# Exploring a nanobody interface with an ACB domain-containing protein

Our target is an ACB domain-containing protein from Agaricomycotina.

Target sequence: MSAFDKAVAIVKALPADGPTKPTQDQQLEFYGLFKQANEGDCTGPAPGAFNFTAKYKYNAWKKLEGMSKDDAKAKYVALLKSMLEKADDADSKKALEELSA

Starting nanobody, numbered sequentially along the chain: QVQLVESGGGLVQPGGSLRLSCVASGFSISDPSVDPMGWFRQAPGKEREGLSLIYISDGGKTSYSDSVKGRFTISRDNAKNTVYLQMNSLKPEDTAVYYCVAPLRIRGRFYIYWGQGTQVTVSS

Structure prediction before any mutation:
Amino acid sequence: MSAFDKAVAIVKALPADGPTKPTQDQQLEFYGLFKQANEGDCTGPAPGAFNFTAKYKYNAWKKLEGMSKDDAKAKYVALLKSMLEKADDADSKKALEELSA
Amino acid sequence: QVQLVESGGGLVQPGGSLRLSCVASGFSISDPSVDPMGWFRQAPGKEREGLSLIYISDGGKTSYSDSVKGRFTISRDNAKNTVYLQMNSLKPEDTAVYYCVAPLRIRGRFYIYWGQGTQVTVSS
Repeated sequence: MSAFDKAVAIVKALPADGPTKPTQDQQLEFYGLFKQANEGDCTGPAPGAFNFTAKYKYNAWKKLEGMSKDDAKAKYVALLKSMLEKADDADSKKALEELSA
Repeated sequence: QVQLVESGGGLVQPGGSLRLSCVASGFSISDPSVDPMGWFRQAPGKEREGLSLIYISDGGKTSYSDSVKGRFTISRDNAKNTVYLQMNSLKPEDTAVYYCVAPLRIRGRFYIYWGQGTQVTVSS
């Protein structure tokens, strides 16, 4: 498994109410990086102005235009590492070990 | 505590006008973390429909749905912490509950706050 594949699995497994819960800004950043890493640049039409959640997601991906897939993967892993290193709990330390294995 | 309170609804004849007010408390409508604010409505048996938005950070840009463009005008008064919807040339199809909305970003999270709504009835 690549470091990126491990990181995606860890992010999906993060508890909704745990001490390592990402902020909504971090969730959007993970989303944008995931889309850029797997699909490249955002090419779809912007969602309607009244769909606030879809616009936040679209913008999080669109702002990464021009970033290579490999750079997006590296940034995804780095964001997760930074978040886990700031948390001081057993689950975060275990996740850091798994990411580095 | 964040609260939005709408007022100004009522009964009006077709072709008439109303001005709705949305008074915000618990945050400043001029704070960039509040971007945009706006109005939706919901008629009986229908889904909530977006009507108009006003942006702080984009030079005060406004936008309108096609159904109200040219008839409705959104505005704000920062000193009163209030957003308005001026509704002209009202039609029976405009009969609905009108809601003020504010998406807020608070400590890295976003929330969508709604008022309780004000009834507008356009009838002969």

Every structure and binding effect here comes from computation rather than measurement.

## Design 1: P103→V + F110→I

The P103→V + F110→I variant brings no predicted gain in binding, and no loss. Both substitutions sit in the binder's CDR3. V103 keeps the proline's contact with target F52 and also reaches target Y56. I110 retains the backbone hydrogen bond to target Q24 and still rests against Y56, but gives up the ring's packing on target Q24 and L28. Gain and loss may cancel, and the starting sequence remains our working design.

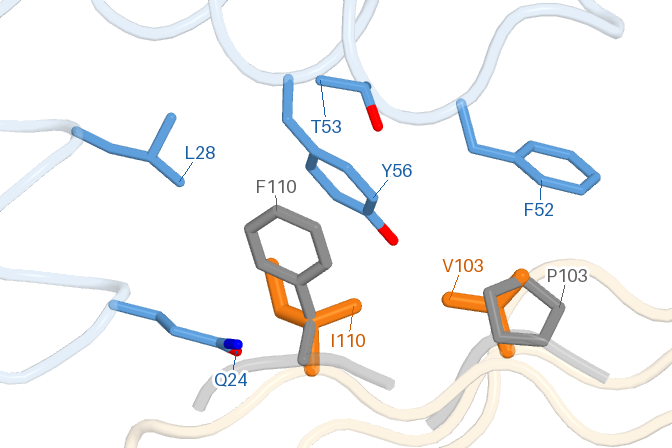
F110→I and P103→V beside target Q24, L28, F52 and Y56, with old side chains gray, new ones orange and target residues blue. These views use one predicted model apiece and draw its polar contacts as dashes; the description keeps to bonds found in a majority of the models.

## Design 2: L53→Y + F110→L

At a glance, L53→Y + F110→L seems to hurt predicted binding. In the working design, L53 of CDR2 nestles against target A49, F50 and F52, while the binder's F110 covers target Q24, L28 and Y56. The variant cannot be placed reliably on the target, so we have no new contacts to read. Tyrosine may be too bulky for the first patch, or leucine a poor shape for the second.

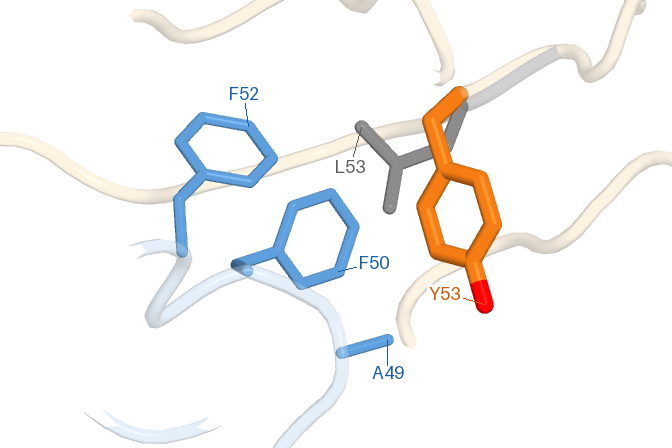
L53→Y near target A49, F50 and F52, with the variant overlaid on the working design's pose.

## Design 3: L53→D + P103→M + G108→N + R109→P

If we make L53→D + P103→M + G108→N + R109→P, the working design is expected to remain the better binder. The variant's placement is uncertain, so we reason from the old contacts. Aspartate puts a charge where L53 meets hydrophobic target residues, and methionine needs more room beside target F52. The other substitutions could bend the CDR3 stretch where G108 hydrogen-bonds to the backbone of target Q24 and D25.

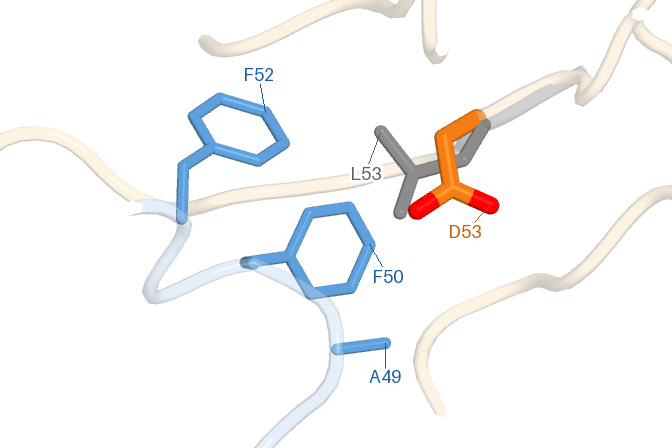
L53→D superimposed on the working design's pose, beside target A49, F50 and F52.

## Design 4: P36→E + V101→Y

Following P36→E + V101→Y, predicted affinity falls below that of the working design. P36 in CDR1 and V101 in CDR3 both lean on target F52. No trustworthy arrangement emerges for the variant, but a carboxylate is a poor partner for a phenyl face, and tyrosine could crowd a space that suits valine.

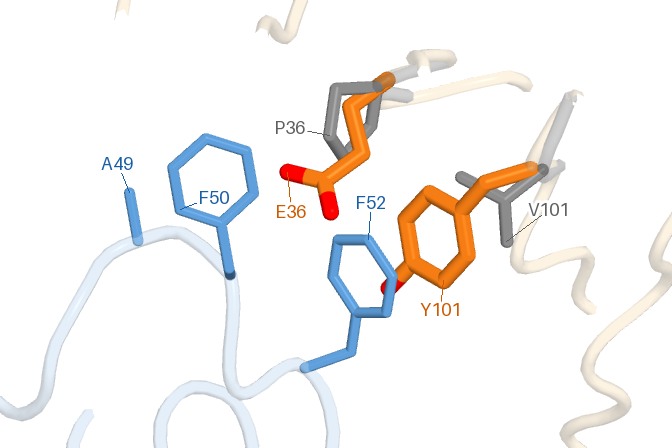
V101→Y and P36→E laid over the working design's pose, with target A49, F50 and F52.

## Design 5: L53→I + Y55→W + R109→Y + F110→Y

The L53→I + Y55→W + R109→Y + F110→Y variant is one to drop, as it is predicted to bind worse. Beforehand, the binder's L53 lies on the hydrophobic patch, its CDR2 neighbour Y55 grazes target A49, and R109 and F110 meet target Q24. Altered branching and extra aromatic bulk may fit poorly, but without a dependable model of the complex we cannot locate the problem.

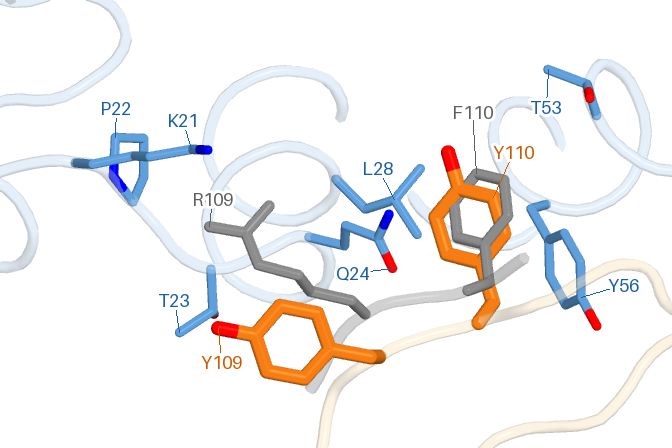
F110→Y and R109→Y with target T23, Q24, L28 and Y56.

## Design 6: Y55→K + G108→Y

A quick look at Y55→K + G108→Y suggests it is neutral for predicted binding. The binder's K55 finds no lasting partner, where tyrosine only brushed target A49. Y108 keeps the backbone hydrogen bond with target D25, loses the one with Q24, and lays its ring against target T23. The new packing plausibly pays for the missing bond, and we keep the working design.

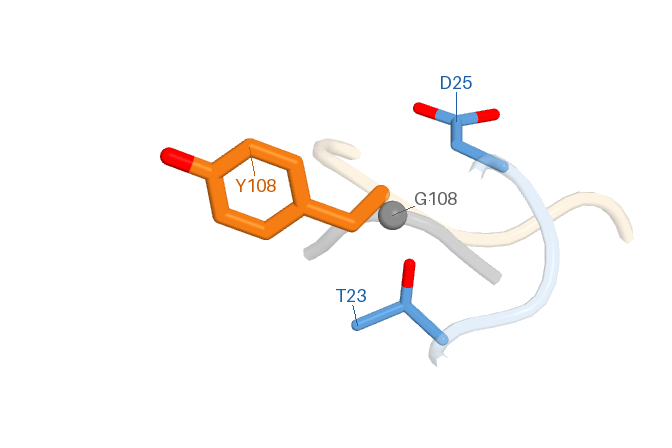
G108→Y next to target T23 and D25.

## Design 7: L53→I + G108→D + R109→E + I112→V

Should L53→I + G108→D + R109→E + I112→V go ahead, the working design is predicted to stay the stronger binder. The variant has no clear binding geometry. One possible cause is repulsion, since G108 and R109 lie along target Q24 and D25, and both become acidic near that aspartate. Reshaping the binder's L53 and I112 could also loosen their fit around target F52.

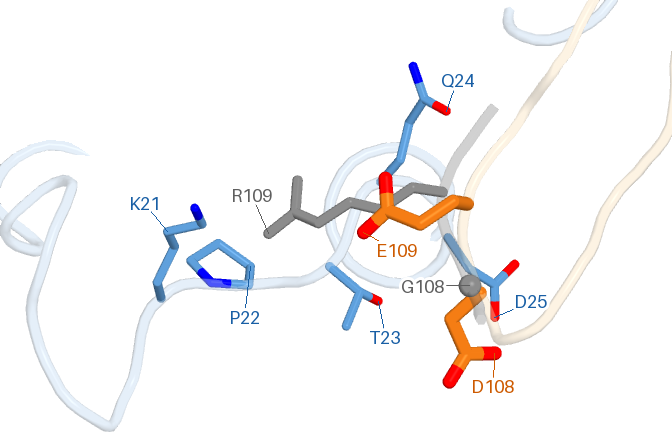
G108→D and R109→E along the target stretch from K21 to D25.

## Design 8: L53→V + V101→F + R109→F + F110→Y

With L53→V + V101→F + R109→F + F110→Y, computed affinity decreases relative to the working design. Around target F52, binder position 53 shrinks while 101 grows. At target Q24, a ring replaces R109 and F110 gains a hydroxyl. Either region could be disturbed, but the variant's contacts are too uncertain to say which.

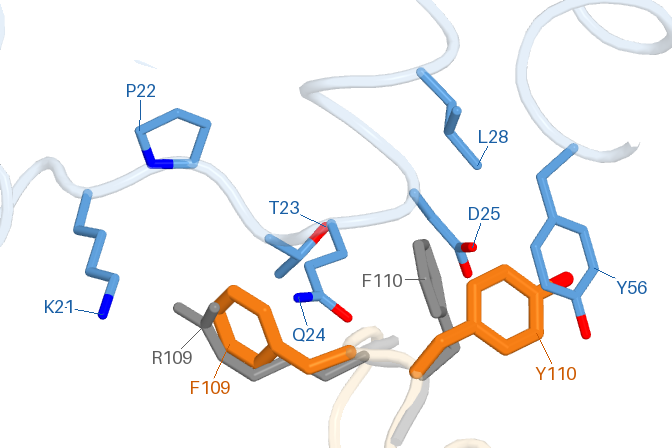
F110→Y and R109→F mapped onto the working design's pose, near target T23, Q24, L28 and Y56.

## Design 9: R105→Y + R109→L

We set aside the R105→Y + R109→L variant, whose modelled binding is weaker. In the working design, R105 of CDR3 forms a salt bridge with target D25, and R109 rests on target Q24. Tyrosine cannot supply that charge pairing. This is a reasonable explanation, though both arginines change together and the new complex is poorly defined.

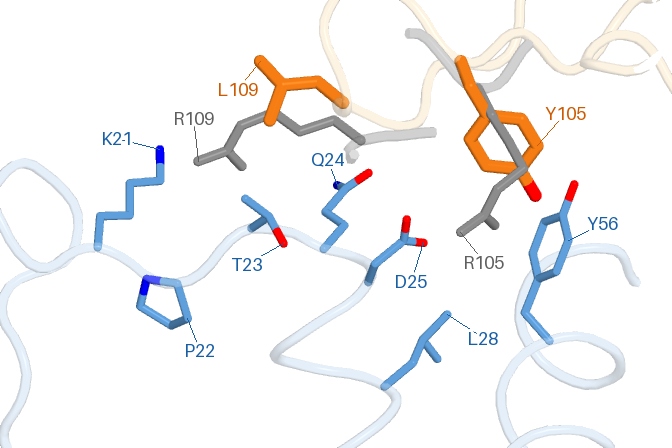
R109→L and R105→Y overlaid on the working design's pose, with target T23, Q24, D25 and L28.

## Design 10: R109→N + F110→I

On a quick pass, R109→N + F110→I seems to help predicted binding a great deal. Where arginine simply leaned on target Q24, N109 hydrogen-bonds to that residue's backbone and sits against target T23. I110 behaves as in design 1, keeping its backbone bond to Q24 and its contact with target Y56.

A short amide is well suited to meeting exposed backbone at close range. Because F110→I also appears in a neutral pair, asparagine is the likelier source of the gain, although it is never tested alone. Both substitutions enter the working design.

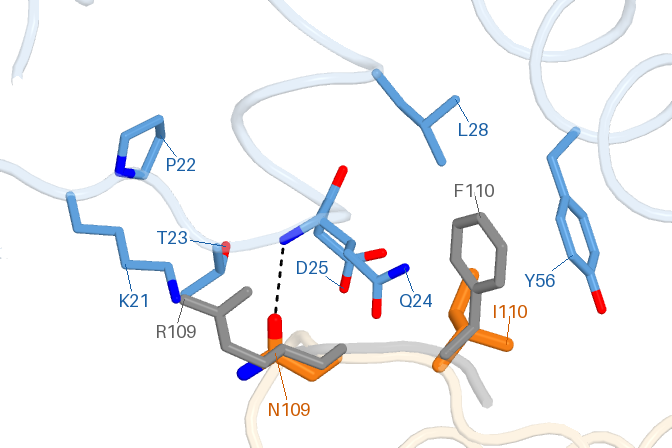
F110→I and R109→N beside target T23, Q24, L28 and Y56.

## Design 11: D35→I + Y55→F + P103→M + G108→N

If we adopt D35→I + Y55→F + P103→M + G108→N, the working design is expected to be the better binder by far. Its Y55 now hydrogen-bonds to target K55, and phenylalanine lacks the hydroxyl for that. Its P103 touches target F52, G108 pairs with the target backbone, and D35 in CDR1 has no consistent partner. The variant finds no convincing placement, so these effects cannot be separated.

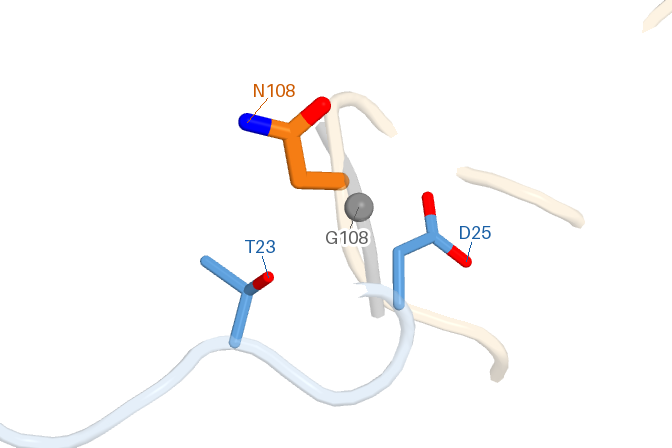
G108→N with target T23 and D25.

## Design 12: P36→Y + P103→I

After P36→Y + P103→I, predicted affinity rises above that of the working design. Each proline touches only target F52. Y36 now spreads across target F52, K55 and Y56, while I103 meets F52 and Y56. The binder's D35 also gains a hydrogen bond to Y56, though its V101 and I112 lose touch with F52.

The larger side chains appear to cover this target helix more fully, offering hydrophobic surface to its aromatic rings. We carry the pair forward, without knowing how the credit divides.

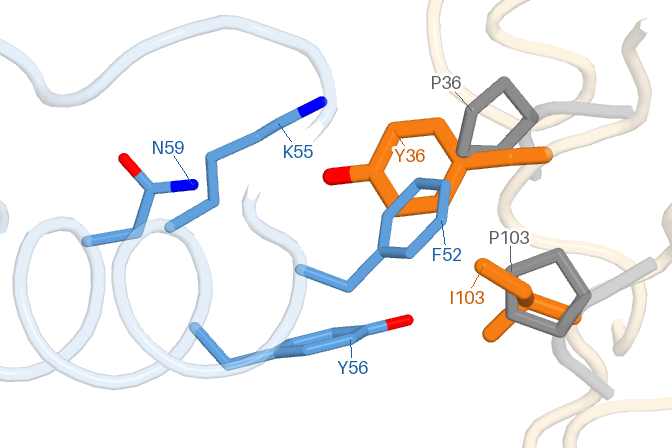
P36→Y and P103→I beside target F52, K55, Y56 and N59.

## Design 13: D35→I + Y55→N

The D35→I + Y55→N variant is dropped, with far weaker predicted binding. D35 both hydrogen-bonds to target Y56 and presses against it, whereas I35 hardly reaches it. The shorter N55 loses the bond to target K55.

The changes spread, too. The binder's Y36 gains a hydrogen bond to target K55, but Y36 and I103 both come away from Y56, and R105 loses its packing against target D25. The loosened hold on Y56 is a likely cause.

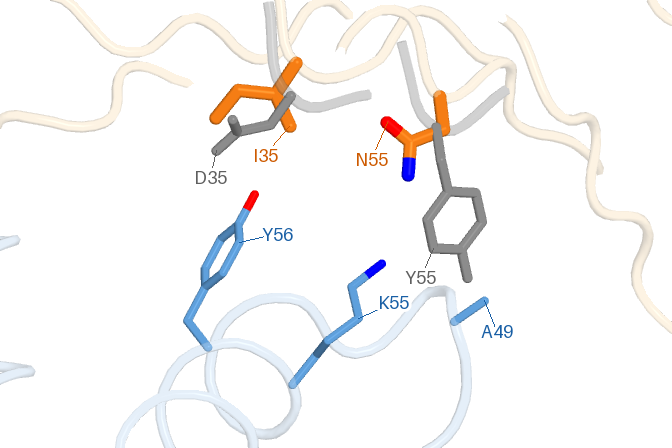
D35→I and Y55→N near target A49, K55 and Y56.

## Design 14: I103→L + G108→N

In brief, I103→L + G108→N looks very damaging to predicted binding. The working design's I103 fits against target F52 and Y56, and leucine moves the branch point of that side chain. At binder position 108, asparagine could disturb the backbone pairing with target Q24 and D25. Size alone is an unlikely explanation there, since design 6 tolerates tyrosine. With no reliable structure for the variant, the cause stays open.

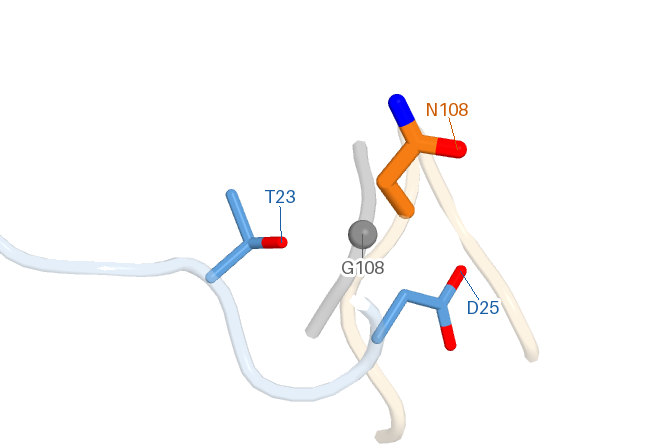
G108→N alongside target T23 and D25.

## Design 15: S30→N + Y55→D + I103→V + I112→T

If S30→N + Y55→D + I103→V + I112→T goes ahead, the working design is predicted to be outperformed as a binder. The contacts do not explain why. V103 meets target F52 and Y56 just as isoleucine does, and binder positions 30 and 112 have no stable contact before or after. D55 gives up the hydrogen bond to target K55, and the binder's L53 slips off target A49.

Aspartate might attract that lysine from a distance, but this is conjecture. The bond from Y55 does look dispensable, which points toward D35→I as the larger problem in design 13. All four substitutions join the working design.

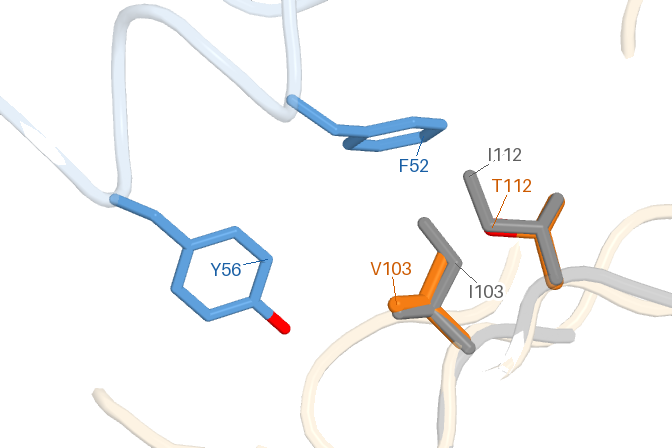
I103→V and I112→T with target F52 and Y56.

## Design 16: Y36→K + G108→R

Following Y36→K + G108→R, modelled affinity drops sharply against the working design. K36 still touches target F52 but loses the ring's reach to target K55 and Y56, and it brings a positive charge near that lysine. R108 lies against target T23 and D25, keeping the backbone bond with D25 but losing the one with Q24.

Elsewhere, the binder's D35 and R105 lose packing on target Y56 and D25 respectively, while L53 regains target A49. A similar trade at position 108 comes without net cost in design 6, so suspicion leans toward the loss of Y36.

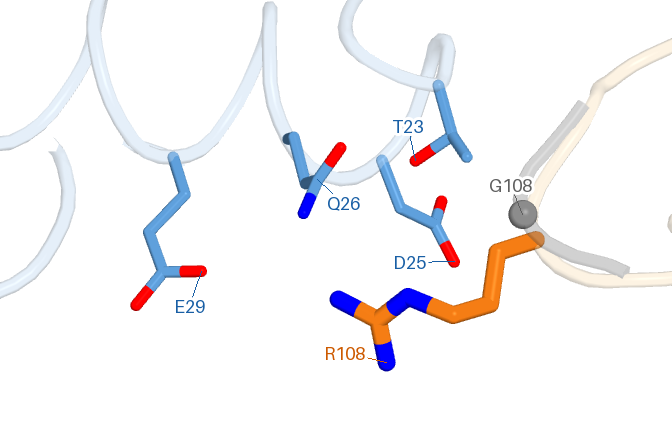
G108→R among target T23, D25, Q26 and E29.

## Design 17: V103→T + N109→P

The V103→T + N109→P variant is one to discard, as it is expected to bind far worse. T103 preserves the contacts with target F52 and Y56 and adds a hydrogen bond to Y56, while the binder's Y36 gains one to target N59.

But P109 only skims target T23 and Q24, and the asparagine's hydrogen bond is gone. Its neighbours suffer as well: G108 loses its backbone bonds with Q24 and D25, and I110 its packing on Q24. Proline's constrained backbone probably pulls this stretch out of register, outweighing the new bonds.

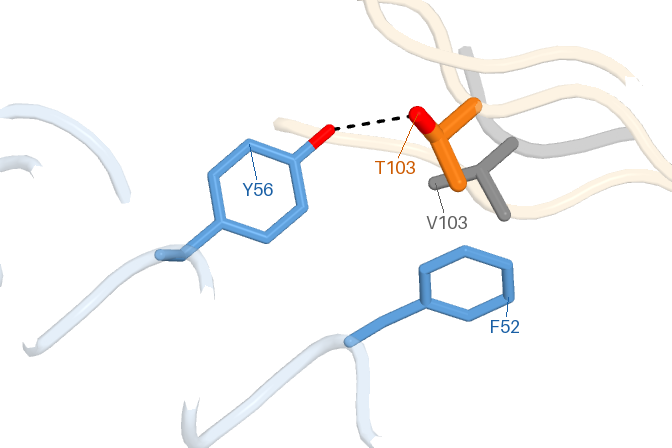
V103→T beside target F52 and Y56.

## The resulting nanobody

Design 15 is the best overall, and its predicted binding is far better than that of the starting nanobody. It carries S30→N + P36→Y + Y55→D + P103→V + R109→N + F110→I + I112→T, accumulated through designs 10, 12 and 15, and its interface is modelled with confidence.

Final sequence: QVQLVESGGGLVQPGGSLRLSCVASGFSINDPSVDYMGWFRQAPGKEREGLSLIDISDGGKTSYSDSVKGRFTISRDNAKNTVYLQMNSLKPEDTAVYYCVAVLRIRGNIYTYWGQGTQVTVSS

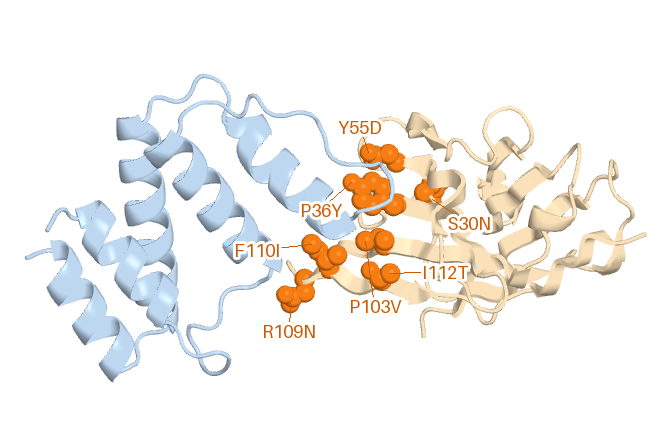
The whole final complex, with the target pale blue, the binder pale orange and side chains that differ from the start as orange spheres.

## What this target wants from a binder

First, the predictions favor hydrophobic cover for the target's aromatic F50, F52 and Y56. The binder supplies a tyrosine at 36, a branched valine or isoleucine at 103, and leucine at 53, supported by framework F40 and S65. At the edge, an aspartate at 35 provides a hydrogen-bond partner for target Y56.

Second, they favor a close polar fit along target T23, Q24 and D25. Here the binder uses glycine at 108 for backbone pairing, a short amide at 109, and arginine at 105 for the salt bridge. Its hydrophobic I110 links the two regions by touching both Q24 and Y56.

The predictions argue against charge at binder position 36, large rings at 101, isoleucine at 35, proline at 109, asparagine at 108, acidic residues facing target D25, and replacing the binder's L53 or R105. Each warning comes from substitutions made in combination, so each is an inference. Overall, they favor broader coverage of the aromatic patch while the backbone hydrogen bonds of CDR3 stay in place.